Engineer: The target is a DtxR family iron (metal) dependent repressor from Eubacteriales.

Target sequence: MDNNTITPSLENYLKTIYLLHKADSSVRLIDIAERMSVSKPSANRAVAELSEKGFVEHEKFGPIRLTDQGIATAQKLLAKFDTIKRFLMNVLKLSEALAVSEACVLEHTIQDVTLNQMAALI

Starting minibinder: SQRRELRRLLTPREKRRIRRLLRRFQREVRRLRRRGQGSPEAIAEAFVRFRDRAVAAVSNPEAAAILLEMLNDQATFGGAQGLNFIPIRRVPQ

A model of the two together, with the target as the first chain:
Amino acid sequence: MDNNTITPSLENYLKTIYLLHKADSSVRLIDIAERMSVSKPSANRAVAELSEKGFVEHEKFGPIRLTDQGIATAQKLLAKFDTIKRFLMNVLKLSEALAVSEACVLEHTIQDVTLNQMAALI
Amino acid sequence: SQRRELRRLLTPREKRRIRRLLRRFQREVRRLRRRGQGSPEAIAEAFVRFRDRAVAAVSNPEAAAILLEMLNDQATFGGAQGLNFIPIRRVPQ
């Protein structure tokens, strides 16, 4: 039931993997480490945990692939980010730079009811 | 992939111009950080200027839309300290 819940840190890794795959179609551990500005061992631990939870598949020394669950979850996270960013920019009239910065934090903690109310006001 | 598709749709002239704009953006970020002025907002403002100029340099609307989406996706990624940017090698050659 809650085995698919992941931490904000893992959410950022999953989002990164999804976006790298979208951009380049092939994602390796070093690509993730570089993008996240972390060590390769740290990225490896995150990928291993995402794999254990069924979000990605990673053959040792091979590319990282998203599962259907991983794709769906990443898409939901990106949609949440987009809604928050658009609300901050279009309703609260904040600069894009500030809206991006705030959305990166809020996307991990905001409750669905709040998100839905934000979406309704855009 | 977006990179492969952009590589196909962009002219060599447009690719060179985008790379030049990217290098300019990277230099600006380094300058801001050296001066202690590299707040997440300041870096994001520099990025927005780069993005807008790069997209404006592209004549093909399909390519422009892909580039805009690809660059905006860069901004959605949250490191603890702000935006992390794709290295120059990930921009279409």

Analyst: Every structure and binding effect we discuss is computed rather than measured.

Engineer: With the starting binder as our template, should E41A count as a gain-of-binding mutation?

Analyst: No, the predicted effect is neutral. The binder's E41, in helix 3, rests against the target's L98, whereas alanine only grazes target A97 and S101. Binder G78 also loses its backbone hydrogen bond to target N12. Glutamate seems to contribute little here.

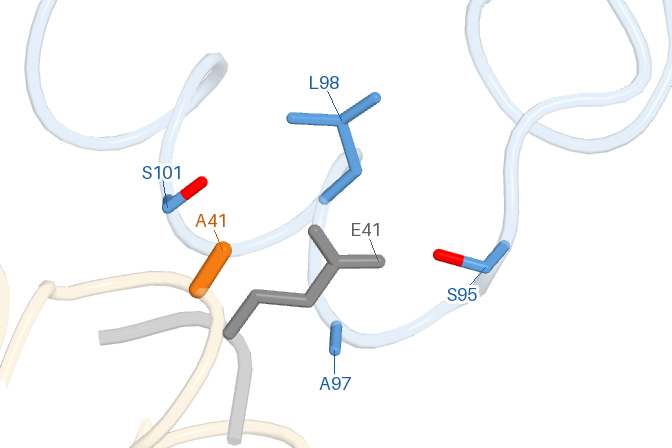
E41A beside target S95, A97, L98 and S101, with the old side chain gray, the new one orange and target residues blue. Dashes in these pictures mark polar contacts in a single prediction; a bond that most other predictions lack is treated as absent in the text.

Engineer: Would E45M bind any differently from the template?

Analyst: No, essentially no differently in the prediction. Both side chains lie against target A97 from helix 3, so extra hydrophobicity finds no new partner. Elsewhere, binder N84 gains a hydrogen bond to target S37, while G78 loses its bond to N12.

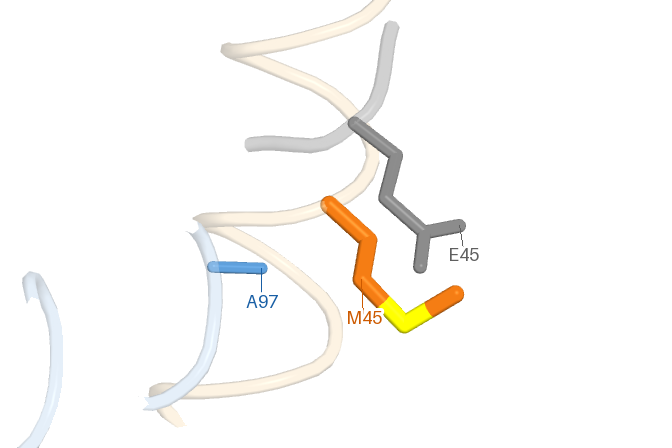
E45M beside target A97.

Engineer: Does T76I, in helix 4, reduce binding?

Analyst: No, computed binding holds, though we keep threonine. Isoleucine preserves the contacts with target L78 and F81, but the backbone hydrogen bond to target K15 goes. A similarly branched, greasier side chain may suit that hydrophobic patch well enough to compensate.

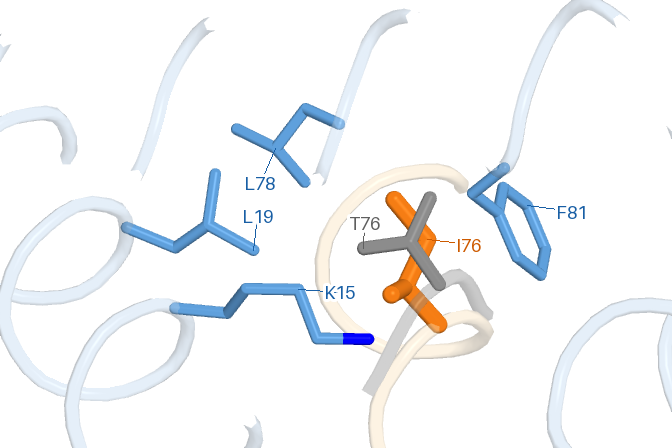
T76I with target K15, L19, L78 and F81.

Engineer: Does E41R undermine what the template does well?

Analyst: No, it is predicted to build on it, and this design becomes the template. Arginine meets target L98 as glutamate does, and binder R89 loses its salt bridge to target E34, so the contacts don't explain the gain. Since alanine brings no benefit, removing the negative charge is probably not enough by itself.

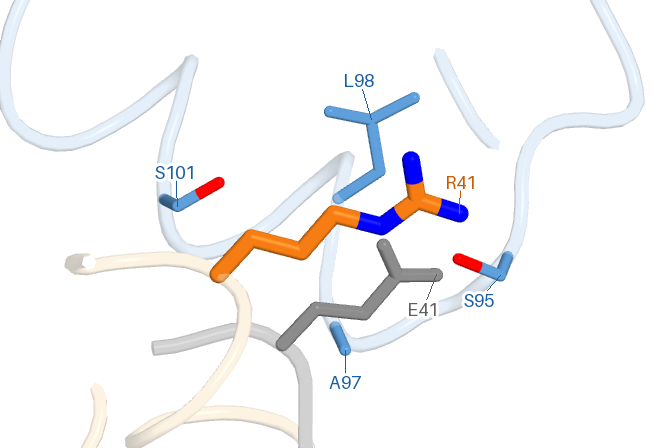
E41R with target S95, A97, L98 and S101.

Engineer: Is D73M a gain-of-binding mutation?

Analyst: No, it loses predicted binding. In helix 4, D73 sits against target L19 and forms a salt bridge with target K22. Methionine touches both but cannot pair with the lysine's charge. The binder shifts, and although its P87 reaches target L20, its S1 and Q2 lose contacts along target K22 to D24.

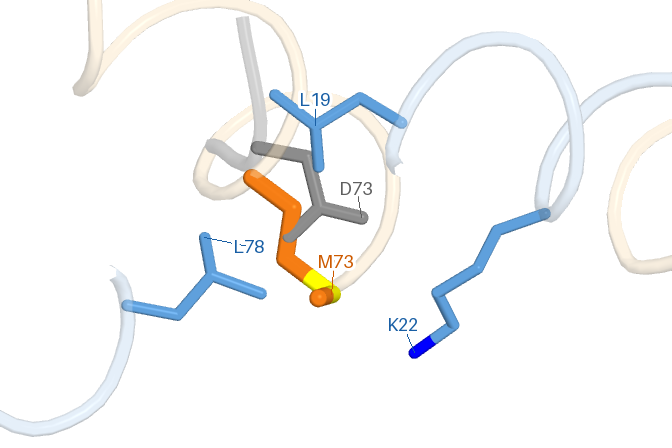
D73M with target L19, K22 and L78.

Engineer: Would A75G change how the template binds?

Analyst: Not appreciably, by the prediction, so alanine stays. This helix 4 residue only brushes target F81, V100 and C104, and glycine still skims the first two. The design tolerates losing binder T76's backbone bond to target K15 and binder F77's contact with target R35.

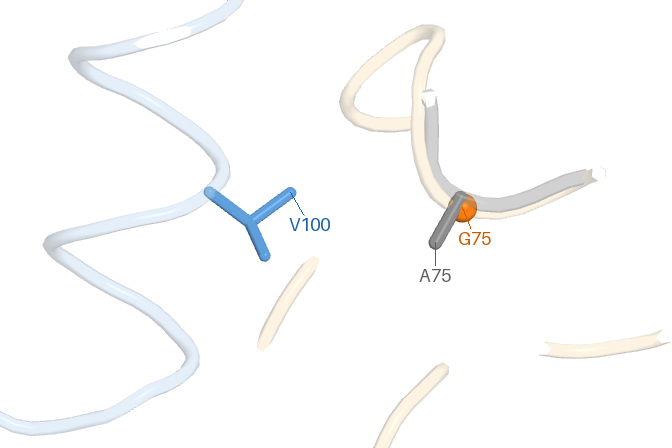
A75G beside target V100.

Engineer: Does R41F weaken binding?

Analyst: No, modelled binding holds, and the template keeps arginine. Phenylalanine retains target L98 and adds A97. Positive charge therefore seems unnecessary: a large side chain that is not acidic would fit all the results at this position.

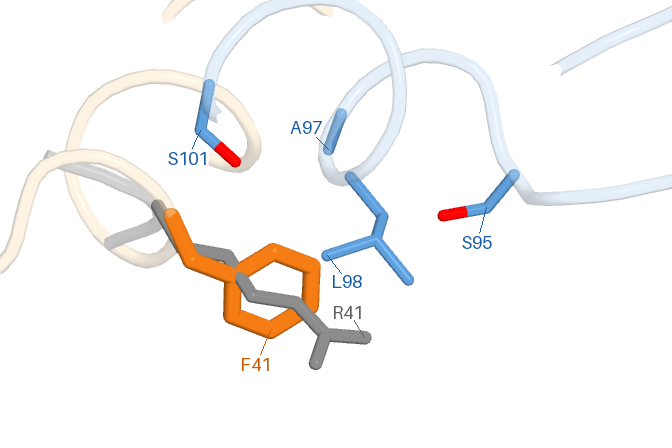
R41F with target S95, A97, L98 and S101.

Engineer: Does V48A undercut the template?

Analyst: Yes, it is predicted to bind more weakly. From helix 3, valine presses against target E96, which alanine hardly reaches. Binder R51 moves away from the like-charged target K85, but any relief apparently fails to repay the lost packing.

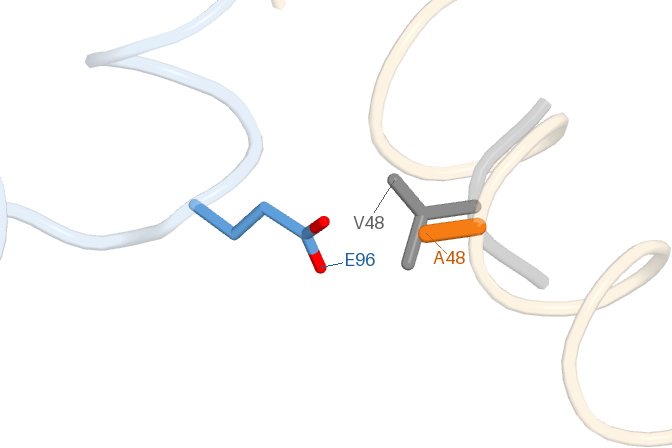
V48A beside target E96.

Engineer: Should I regard D73W as gaining binding?

Analyst: No, computed binding falls. Tryptophan keeps target L19 and reaches R35, but the salt bridge to K22 disappears and the binder shifts. Both hydrophobic replacements fare worse than aspartate, suggesting that the charge pair helps hold the binder in position.

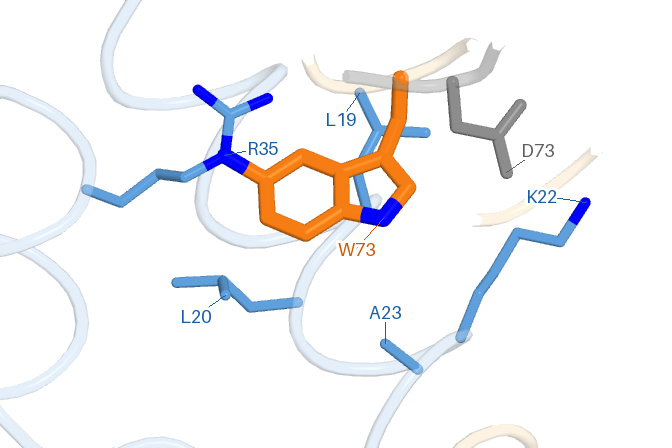
D73W with target L19, L20, K22, A23 and R35.

Engineer: Would L83V, in helix 5, make any difference to binding?

Analyst: Yes, predicted binding is stronger, making this the new template. Leucine just grazes target R35, and valine has no consistent target contact, so the benefit looks indirect. Binder A44 and A75 now meet target V100, and T76 gains a hydrogen bond to target K15, although F77 leaves R35. The smaller side chain may let helices 3 and 4 settle more snugly.

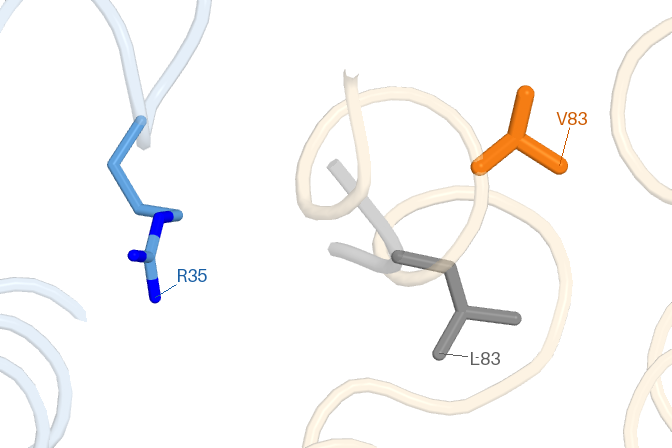
L83V near target R35.

Engineer: Does Q2Y reduce binding?

Analyst: Yes, the prediction is weaker. In helix 1, Q2 lies against target K22 and A23, with a backbone-to-backbone hydrogen bond to A23. Tyrosine keeps both contacts but trades that bond for one to K22. Binder A75 also loses target V100, and T76 loses packing and a hydrogen bond with K15, so the ring may unsettle helix 4's fit.

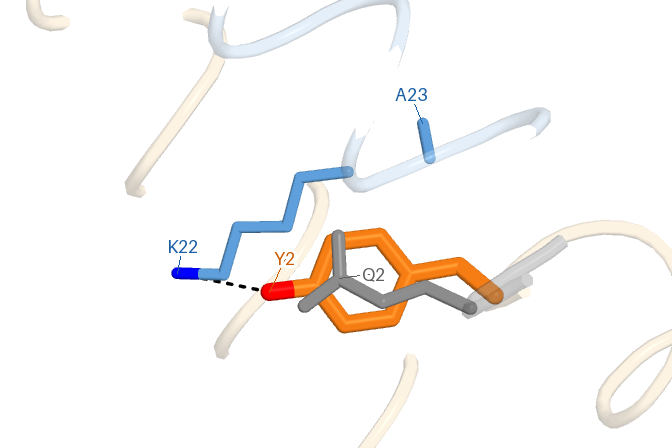
Q2Y with target K22 and A23.

Engineer: Does A44F undermine the template's strengths?

Analyst: Yes, it lowers modelled binding. Alanine in helix 3 fits against target A97 and V100. Phenylalanine adds E96, but the binder shifts, and its R41, E45 and V48 lose their contacts with target L98, A97 and E96, respectively. The ring probably props the helix away from the surface, a cost that new helix 4 contacts with target R35 don't offset.

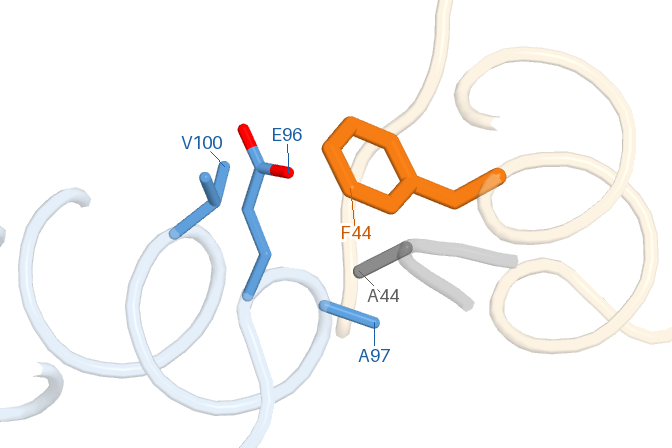
A44F with target E96, A97 and V100.

Engineer: Is T76F a gain-of-binding variant?

Analyst: No, it is expected to lose binding. In this template, threonine hydrogen-bonds to target K15 and E107 while touching K15, L78 and F81. Phenylalanine keeps only L78 and F81, and binder F77 loses target N12. Isoleucine is tolerated in the starting binder, so the trouble may be the ring's bulk, or the greater number of polar bonds now at stake.

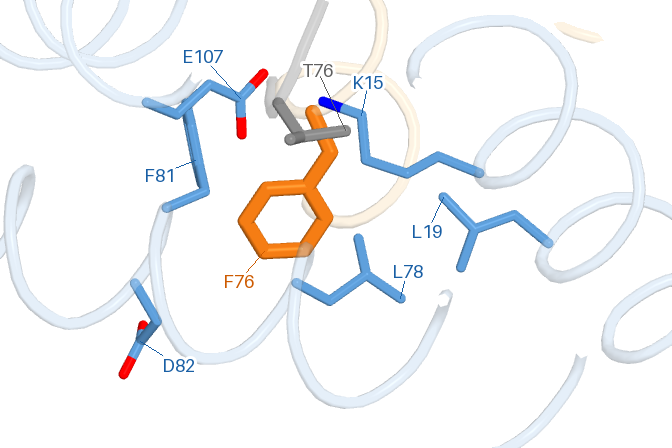
T76F with target K15, L19, L78, F81, D82 and E107.

Engineer: Would Q2D bind any differently from the template?

Analyst: Yes, far more weakly in the prediction. Aspartate loses glutamine's hold on target K22 and A23, binder R3 loses its own backbone bond to A23, and the binder shifts. Its A75 contact with V100 and a T76 bond to K15 go too. A short, acidic side chain may sit poorly near target D24. As with tyrosine, losing the A23 backbone bond coincides with a looser helix 4.

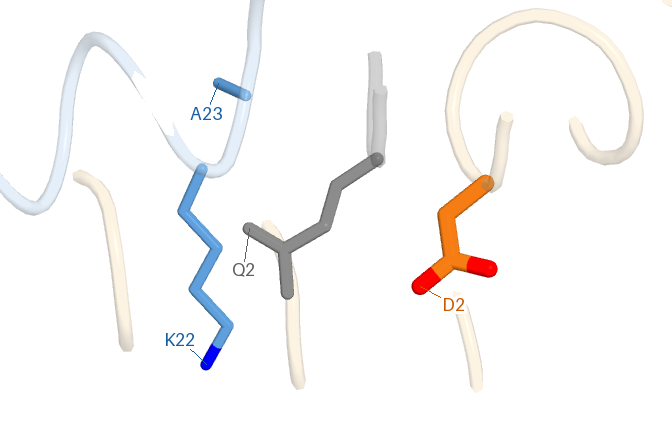
Q2D with target K22 and A23.

Engineer: Does V48A reduce binding now that the template carries L83V?

Analyst: Yes, predicted binding drops again. Alanine once more barely reaches target E96. Binder R41 picks up target A97, but A44 and A75 both lose V100. The same result in two templates suggests that this position needs some bulk.

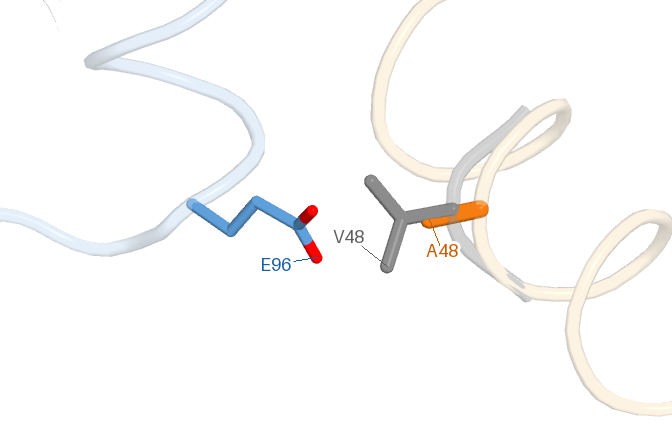
V48A near target E96.

Engineer: Does V48L undermine what the template does well?

Analyst: No, it improves computed binding and is carried forward. Leucine keeps target E96 and extends to A97, while binder R41 gains A97 and a hydrogen bond to target S95. Binder A75 gives up V100, and T76 loses its E107 bond and K15 packing. The progression from alanine through valine to leucine suggests that longer reach seats helix 3 better.

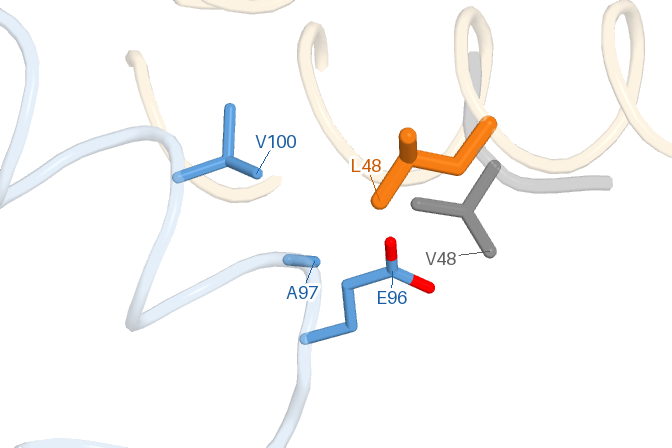
V48L with target E96, A97 and V100.

Engineer: Which design is best overall?

Analyst: The one combining E41R, L83V and V48L. It is predicted to bind far better than the starting binder, with a confidently modelled interface.

Final sequence: SQRRELRRLLTPREKRRIRRLLRRFQREVRRLRRRGQGSPRAIAEAFLRFRDRAVAAVSNPEAAAILLEMLNDQATFGGAQGVNFIPIRRVPQ

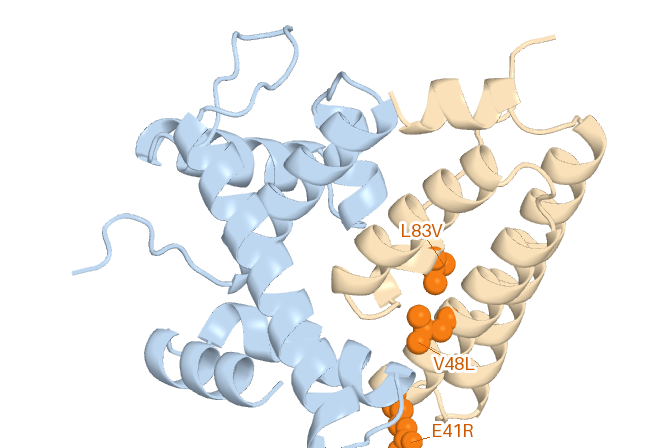
The final complex, with the target pale blue, the binder pale orange and side chains that differ from the start as orange spheres.

Engineer: What does this target want from a binder?

Analyst: The predictions favor three areas of contact. First, against target K22 to D24, they favor glutamine at binder position 2, with both Q2 and R3 bonding to A23's backbone and R3 pairing with D24.

Second, helix 4 does best with aspartate at 73, paired with target K22 alongside binder E69. Position 76 suits a compact, branched residue against target L78 and F81, with threonine also bonding to K15. Neighboring F77, never varied, covers target N12, K15, T16 and L19.

Third, along target S95 to L98, helix 3 favors arginine or phenylalanine at 41, small alanine at 44 and leucine at 48. Binder R51 pairs with target E96, and position 45 accepts glutamate or methionine. Away from direct contact, valine is preferred to leucine at 83.

The predictions argue against tyrosine and especially aspartate at 2, hydrophobic replacements for D73, phenylalanine at 44 or 76, and alanine at 48.